The target is an SH3 domain-containing protein from Clostridium perfringens.

Target sequence: MKRKKIKDGIVKVNTYLNVRDSIGGTIIGKVFNGEEVSIIWTKDGWYYIEYNTNHGKKRGYVSSKYVEEV

Starting antibody Fv, with the heavy and light chains each numbered sequentially from the first residue: VH: EVQLQQSGAELARPGASVKLSCKASGYTFTYNEFQWVKQRPGQGLEWIGAISFYNGSTRYIQNFKGKATLTADKSSSTAYMQLSSLASEDSAVYYCARLLSNDAGPNRFYWGQGTSVTVSS VL: DIVMTQSPASLSMAIGEKVTIRCITSTDVYNFVNWYQQKPGEPPKLLISEANILQPGVPSRFSSSGYGTDFVFTIENMLSEDVADYYCLQLYGAPLTFGGGTKLEIK

Structures and outcomes here are all computed: the binding calls express predicted interface quality, and no experiment stands behind them.

## Variant 1: light Tyr30Thr/light Tyr92Arg

Both changes sit in the light chain, in CDR-L1 and CDR-L3. In the parent sequence, light Tyr30 rests against target Phe32. Light Tyr92 lies against target Gly29 and Lys30, and its backbone hydrogen-bonds to Lys30.

Predicted affinity is lower, so the parent sequence stays. The model does not settle on a trustworthy arrangement for either new residue, so there are no new contacts to read. One likely problem is arginine's positive charge beside the target's own Lys30.

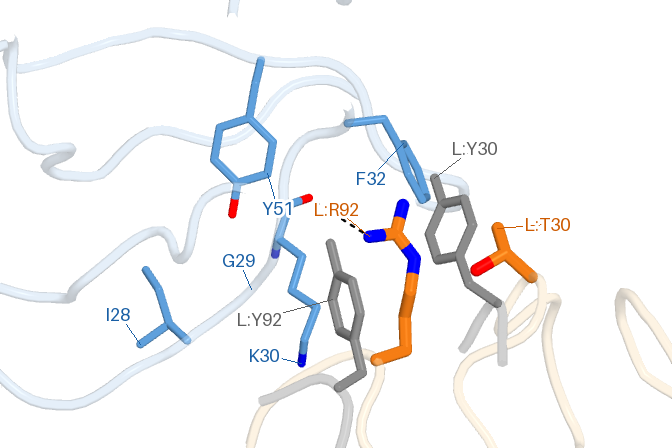
Light Tyr92Arg and light Tyr30Thr, with old side chains in gray, new ones in orange and target residues Ile28, Gly29, Lys30, Phe32 and Tyr51 in blue. Here and below, any dashes link polar atoms that lie close in one sampled model; the text follows the consensus of the predictions, so the two can differ.

## Variant 2: heavy Asn55Thr/heavy Gly105His

Heavy Asn55, in CDR-H2, hydrogen-bonds to target Ser22 and to the backbone of Ile23. Heavy Gly105, in CDR-H3, pairs backbone to backbone with target Tyr16.

This variant is expected to be a much weaker binder, and the parent sequence is kept. Neither new residue is placed reliably. Histidine's bulk, where glycine has no side chain, may be part of the trouble, but the pair cannot be separated.

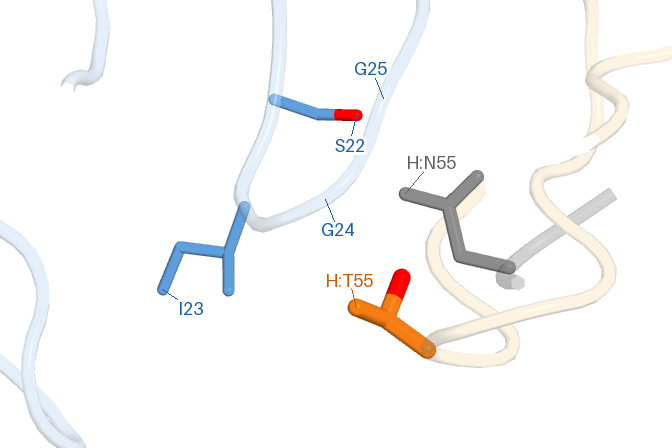
Heavy Asn55Thr near target residues Ser22, Ile23, Gly24 and Gly25.

## Variant 3: heavy Arg59Leu

This is a single change in CDR-H2. Heavy Arg59 forms a salt bridge with target Asp21 and also rests against Thr26.

Predicted binding is essentially unchanged, and the parent sequence stands. Leucine keeps the contact with Thr26 but, being uncharged, cannot hold the salt bridge. Elsewhere, heavy Asp103 gains a salt bridge with target Arg20, which may offset the loss.

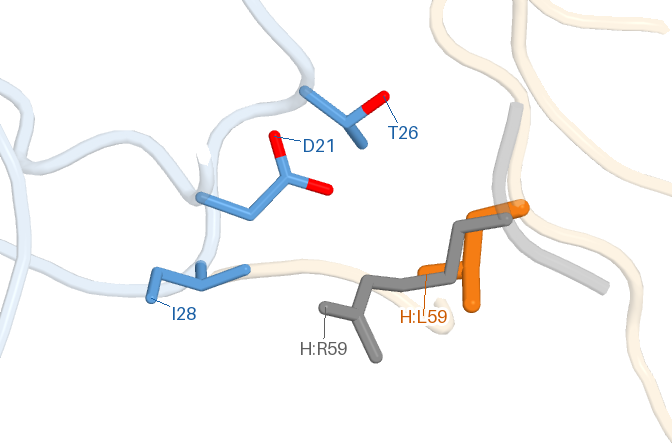
Heavy Arg59Leu near target residues Asp21, Thr26 and Ile28.

## Variant 4: heavy Asp103Tyr/light Tyr30Leu

Heavy Asp103, in CDR-H3, pairs backbone to backbone with target Asn18 and lies against Tyr66. Light Tyr30 again rests against target Phe32.

Predicted affinity decreases sharply, so neither change is carried forward. No reliable position emerges for either residue. The loss of aspartate's negative charge near target Arg20 is a plausible cause, though this pair alone cannot prove it.

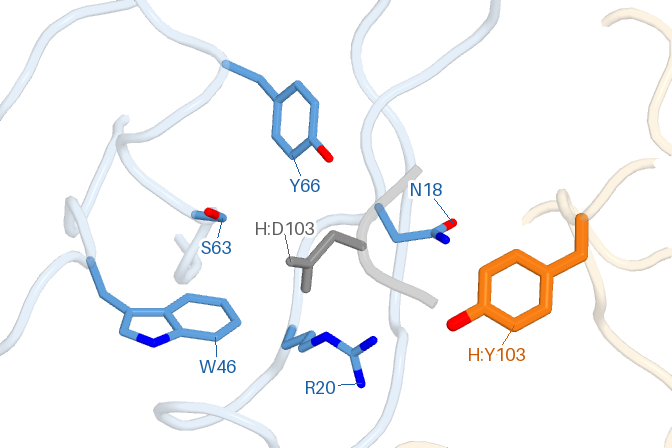
Heavy Asp103Tyr, laid onto the earlier design's pose, near target residues Asn18, Arg20, Trp46, Ser63 and Tyr66.

## Variant 5: heavy Asp103Asn/light Phe32Tyr

The same aspartate changes again, now to a residue of similar size but no charge. Its partner is light Phe32 in CDR-L1, which touches target Tyr16, Lys30 and Phe32.

This variant, too, is expected to reduce affinity by a wide margin, and the parent sequence remains. The predicted placement of both residues is unreliable. The missing negative charge is again a reasonable suspect, but light Phe32Tyr could share the blame.

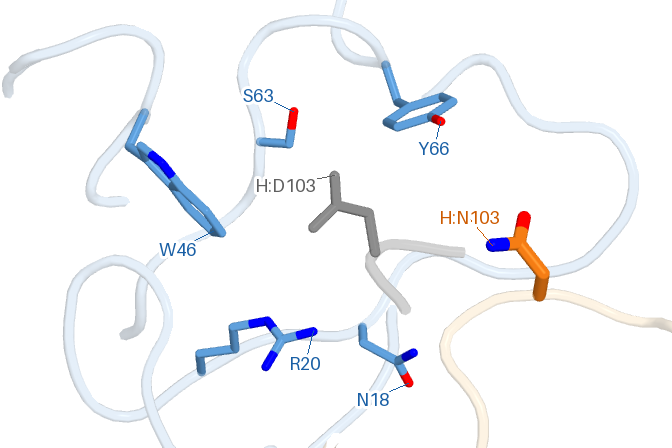
Heavy Asp103Asn, laid onto the earlier design's pose, near target residues Asn18, Arg20, Trp46, Ser63 and Tyr66.

## Variant 6: heavy Ala104Val

Next to Asp103 in CDR-H3 sits heavy Ala104, whose small side chain touches target Tyr66.

Predicted affinity is higher, and this variant becomes the parent sequence. Valine still meets Tyr66 and now reaches target Val13 and Leu17 as well. Heavy Asp103 also gains a salt bridge with Arg20, while light Ala94 loses its backbone pairing with Ile27. Because this is a single change, the gain belongs to it; the larger nonpolar side chain probably covers more of the target's nonpolar surface.

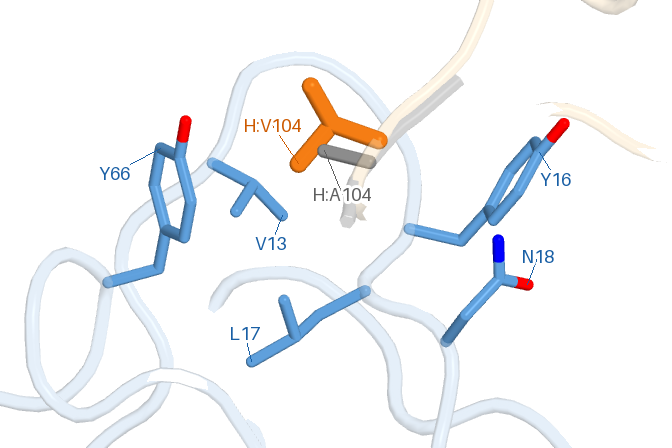
Heavy Ala104Val near target residues Val13, Tyr16, Leu17, Asn18 and Tyr66.

## Variant 7: light Ala94Phe

In the new parent sequence, light Ala94, in CDR-L3, makes only marginal contact with target Ile27 and Ile28.

Predicted binding is reduced, and the change is dropped. Phenylalanine does rest against both isoleucines, yet other contacts disappear: heavy Arg59 loses its salt bridge with target Asp21, heavy Asp103 leaves Tyr66, and heavy Val104 leaves Leu17. The large ring's local gain probably does not repay those losses.

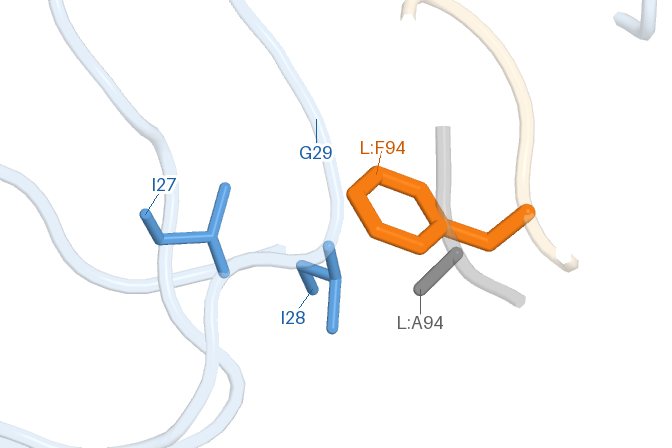
Light Ala94Phe near target residues Ile27, Ile28 and Gly29.

## Variant 8: heavy Tyr54Arg/light Tyr92Thr

Heavy Tyr54, in CDR-H2, lies against target Ile23 and Gly24. Light Tyr92 rests against target Lys30 and hydrogen-bonds to it through its backbone.

The variant is expected to be a far weaker binder, so the parent sequence holds. Neither replacement has a dependable modelled position. Each change removes an aromatic ring from the interface, which may explain the drop, but the two effects cannot be split.

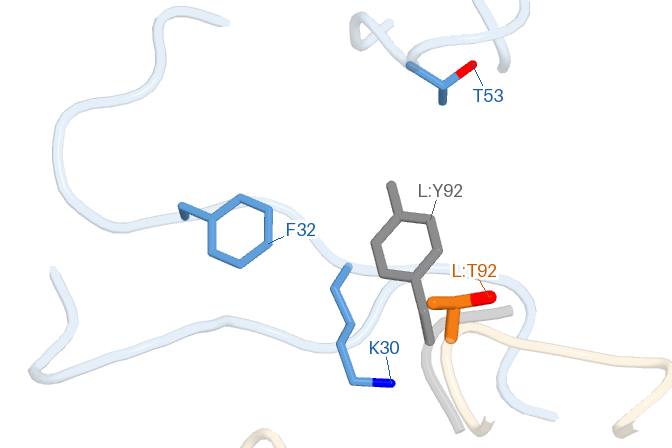
Light Tyr92Thr, laid onto the earlier design's pose, near target residues Lys30, Phe32 and Thr53.

## Variant 9: heavy Tyr54Thr/heavy Asp103Asn

Heavy Tyr54 has the same contacts as before. Heavy Asp103 now has a salt bridge with target Arg20 in addition to its backbone pairing with Asn18 and its contact with Tyr66.

Predicted affinity is much lower, and the parent sequence is retained. The new side chains are not confidently placed. Asparagine is neutral and cannot form the salt bridge, a likely contributor alongside the lost tyrosine ring.

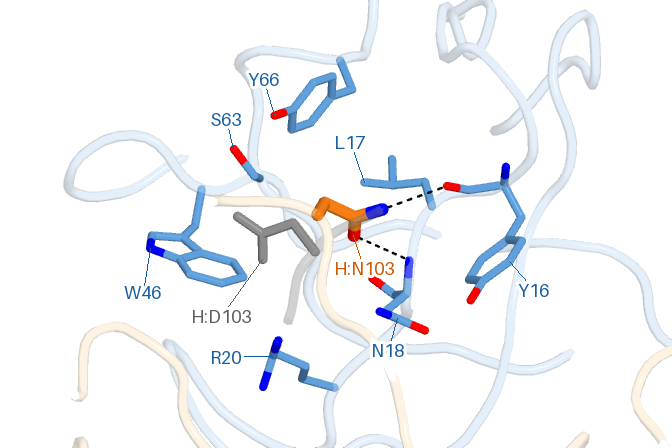
Heavy Asp103Asn near target residues Tyr16, Leu17, Asn18, Arg20, Trp46, Ser63 and Tyr66.

## Variant 10: light Phe32Tyr/light Ala94Leu

Light Phe32 touches target Tyr16, Lys30 and Phe32, while light Ala94 is only marginally in contact with Ile27 and Ile28.

Predicted binding is greatly reduced, and neither change is kept. Locally, little looks wrong: tyrosine keeps all three contacts, and leucine rests against Ile28. In the heavy chain, however, Asn102 loses its backbone hydrogen bond to target Arg20, Asp103 leaves Tyr66 and Val104 leaves Leu17. The contacts do not show which change is responsible.

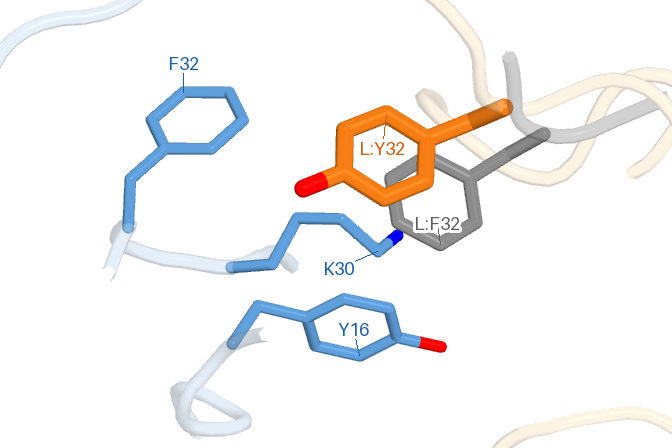
Light Phe32Tyr near target residues Tyr16, Lys30 and Phe32.

## Variant 11: heavy Tyr31Lys/light Leu96Trp

Heavy Tyr31, in CDR-H1, lies against target Gly24 and Trp46, and its backbone hydrogen-bonds to Arg20. Light Leu96, in CDR-L3, has no lasting contact with the target.

This pair is expected to enhance affinity, and it becomes the parent sequence. Lysine touches Arg20 and Trp46; tryptophan still has no stable target contact. Around target Arg20, heavy Glu33 gains a salt bridge and heavy Ser101 a hydrogen bond, and this stronger polar network is the likeliest reason. Neither change can claim the credit alone.

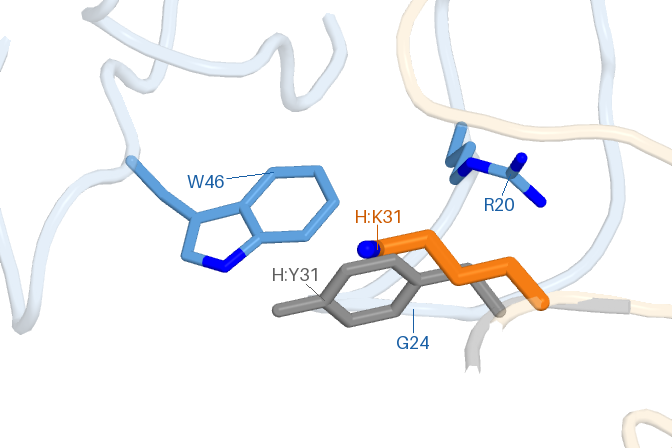
Heavy Tyr31Lys near target residues Arg20, Gly24 and Trp46.

## Variant 12: heavy Ser52Pro/heavy Gly105Ser

Heavy Ser52, in CDR-H2, hydrogen-bonds to the backbone of target Gly24 and rests against Gly25. Heavy Gly105 hydrogen-bonds through its backbone to target Thr15 and Tyr16.

Predicted affinity falls steeply, leaving the parent sequence in place. Proline still touches Gly25 but has no hydroxyl to replace serine's hydrogen bond. Heavy Ser105 loses both backbone bonds, and neighboring Val104 loses Val13, Tyr16 and Leu17. The missing polar contacts probably matter, in proportions the pair leaves open.

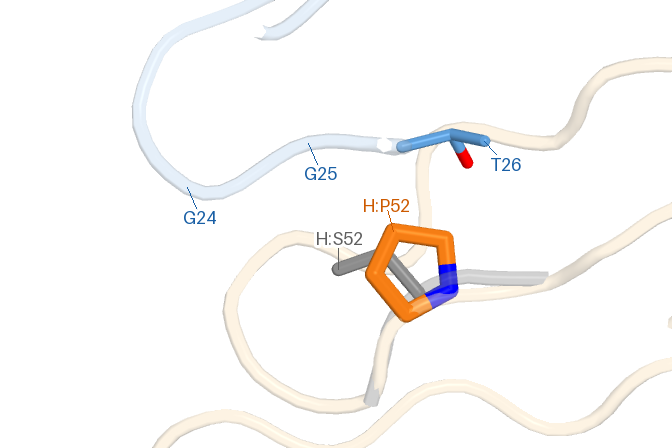
Heavy Ser52Pro near target residues Gly24, Gly25 and Thr26.

## Variant 13: heavy Lys31Tyr/light Phe32Leu

Heavy Lys31 touches target Arg20 and Trp46. Light Phe32 still meets target Tyr16, Lys30 and Phe32. The first change restores the starting residue at heavy 31.

Predicted binding is improved, so both changes enter the parent sequence. Tyrosine touches Arg20, Trp46 and Gly24, and leucine keeps all three of phenylalanine's contacts. Light Tyr30 gains a hydrogen bond to target Glu35, and light Trp96 now rests against Ile27. Removing lysine's positive charge from beside Arg20 may help, but the shares of the two changes are unknown.

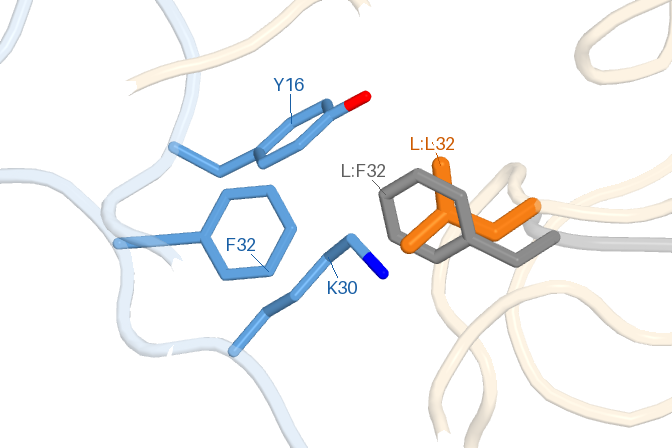
Light Phe32Leu near target residues Tyr16, Lys30 and Phe32.

## Variant 14: light Tyr30Val

Light Tyr30 now both rests against target Phe32 and hydrogen-bonds to Glu35.

Predicted affinity is about the same, and the parent sequence is not replaced. Valine keeps the contact with Phe32 but, lacking a polar group, loses the bond to Glu35. That bond therefore seems to contribute little in the model.

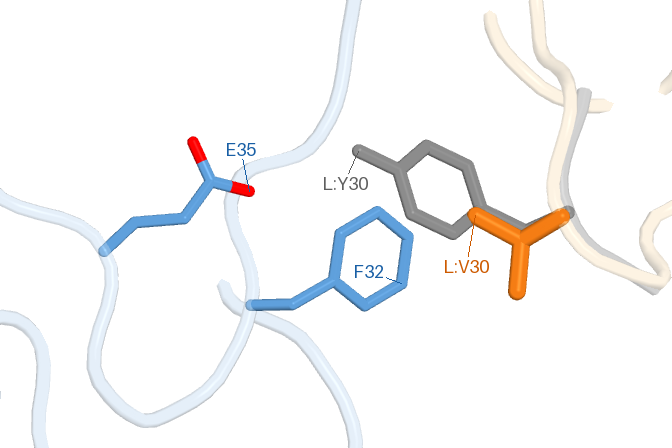
Light Tyr30Val near target residues Phe32 and Glu35.

## Variant 15: heavy Asn102Glu/light Leu91Glu

Both residues meet the target through their backbones: heavy Asn102 hydrogen-bonds to Asn18 and Arg20, and light Leu91 to Lys30.

Predicted binding shows no real change, and the parent sequence continues. All these backbone bonds survive, which probably explains the tolerance. Neither glutamate gains a salt bridge, despite the positively charged residues nearby. Heavy Arg59 loses its salt bridge with target Asp21 but still touches it.

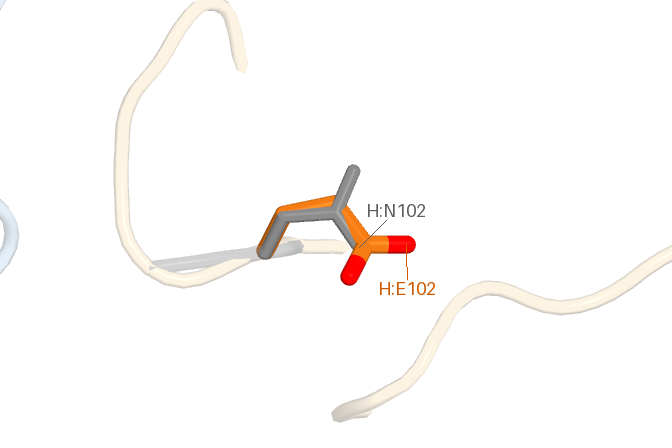
Heavy Asn102Glu, with no target residue close enough to be drawn.

## Variant 16: heavy Ser52Lys/heavy Ser57His

These two CDR-H2 serines both form hydrogen bonds: heavy Ser52 to the backbone of target Gly24, and heavy Ser57 to target Ser22. Ser52 also rests against Gly25.

The variant is expected to be a much weaker binder and is set aside. Lysine touches Gly25 and Thr26 without the bond to Gly24, and histidine makes only slight contact with Ser22. Heavy Glu33 also loses its bond to the backbone of Ile27. Larger side chains probably fit poorly where small serines sat.

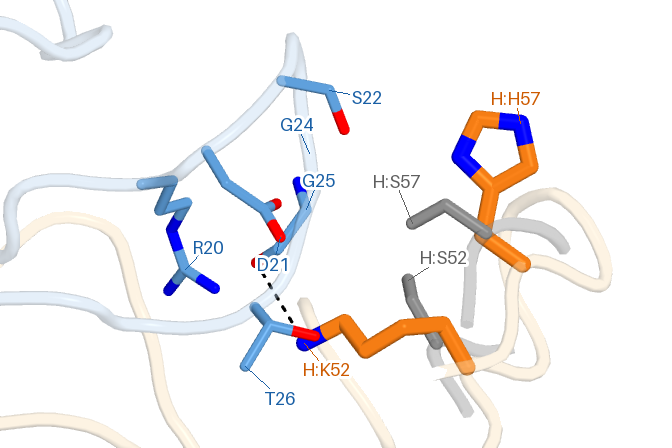
Heavy Ser52Lys and heavy Ser57His near target residues Arg20, Asp21, Ser22, Gly24, Gly25 and Thr26.

## Variant 17: light Tyr30Lys/light Ala94Tyr

Light Tyr30 has its contact with target Phe32 and its bond to Glu35. Light Ala94 pairs backbone to backbone with target Ile27.

Predicted affinity barely moves, so the parent sequence stays. Lysine keeps Phe32 but not the bond to Glu35. Tyrosine shifts the backbone pairing to Ile28 and rests against that residue, as does light Trp96. These new contacts may balance what is lost.

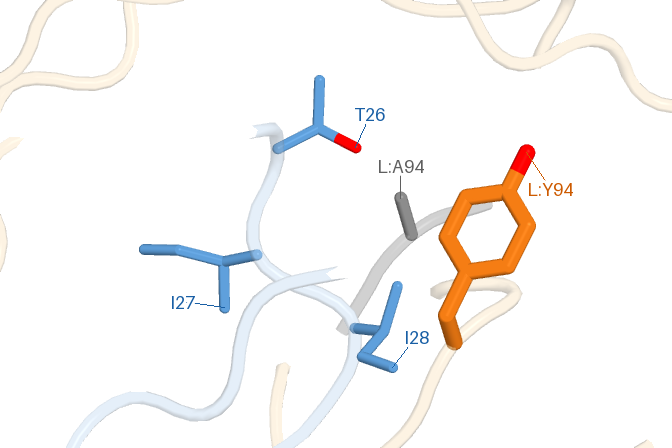
Light Ala94Tyr near target residues Thr26, Ile27 and Ile28.

## Variant 18: heavy Glu33Ser/heavy Ser101Trp

Heavy Glu33, in CDR-H1, forms a salt bridge with target Arg20, hydrogen-bonds to the backbone of Ile27 and rests against Thr26. Heavy Ser101, in CDR-H3, hydrogen-bonds to Arg20.

Predicted affinity is far lower, and the parent sequence is unchanged. Serine at 33 has no stable target contact, and tryptophan at 101 only grazes Ile27. Together the changes strip two polar partners from Arg20, including a negative charge, which is the likely reason.

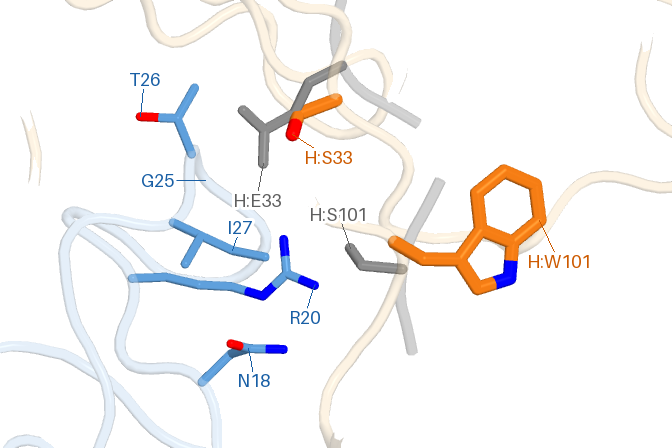
Heavy Ser101Trp and heavy Glu33Ser near target residues Asn18, Arg20, Gly25, Thr26 and Ile27.

## The final design

The best design overall is the one reached with heavy Lys31Tyr/light Phe32Leu. Compared with the start, it carries heavy Ala104Val, light Phe32Leu and light Leu96Trp, with heavy 31 back to tyrosine. Its predicted binding is far better than the starting design's.

Final sequence: VH: EVQLQQSGAELARPGASVKLSCKASGYTFTYNEFQWVKQRPGQGLEWIGAISFYNGSTRYIQNFKGKATLTADKSSSTAYMQLSSLASEDSAVYYCARLLSNDVGPNRFYWGQGTSVTVSS VL: DIVMTQSPASLSMAIGEKVTIRCITSTDVYNLVNWYQQKPGEPPKLLISEANILQPGVPSRFSSSGYGTDFVFTIENMLSEDVADYYCLQLYGAPWTFGGGTKLEIK

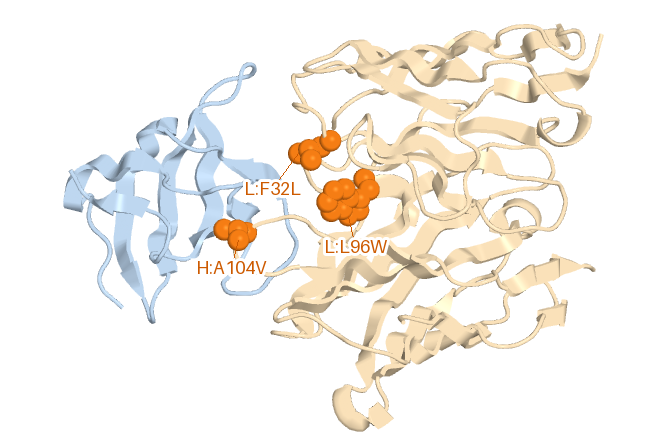
The whole final complex, with the target in pale blue, the binder in pale orange and the side chains that differ from the start as orange spheres.

## What this target wants from a binder

The clearest lesson is at heavy 104, where the predictions favor a mid-sized nonpolar side chain against target Val13, Tyr16, Leu17 and Tyr66. Valine's gain came from a single change.

Target Arg20 appears to want acidic and polar partners: heavy Asp103, Glu33 and Ser101. Every variant that replaced one of them fell far behind, though always with a second change present.

In CDR-H2, the predictions favor keeping Tyr54 against Ile23 and Gly24, and small polar residues at 52, 55 and 57. Glycine is favored at heavy 105. These lessons also rest on paired changes.

On the light chain, position 32 seems to suit a nonpolar residue: leucine came with a gain, tyrosine twice with large losses, all in pairs. An aromatic residue looks preferable at 92, with the same caution. Light Trp96 arrived in a successful pair, so its own value is uncertain.

Some positions are forgiving. Heavy Arg59 tolerates leucine, and light Tyr30 tolerates valine. At light 94, alanine is the safe choice: phenylalanine alone was worse, while tyrosine in a pair was neutral.

Above all, the predictions advise against removing negative charge near Arg20, adding positive charge near Lys30, or placing bulk where small CDR-H2 residues meet the target.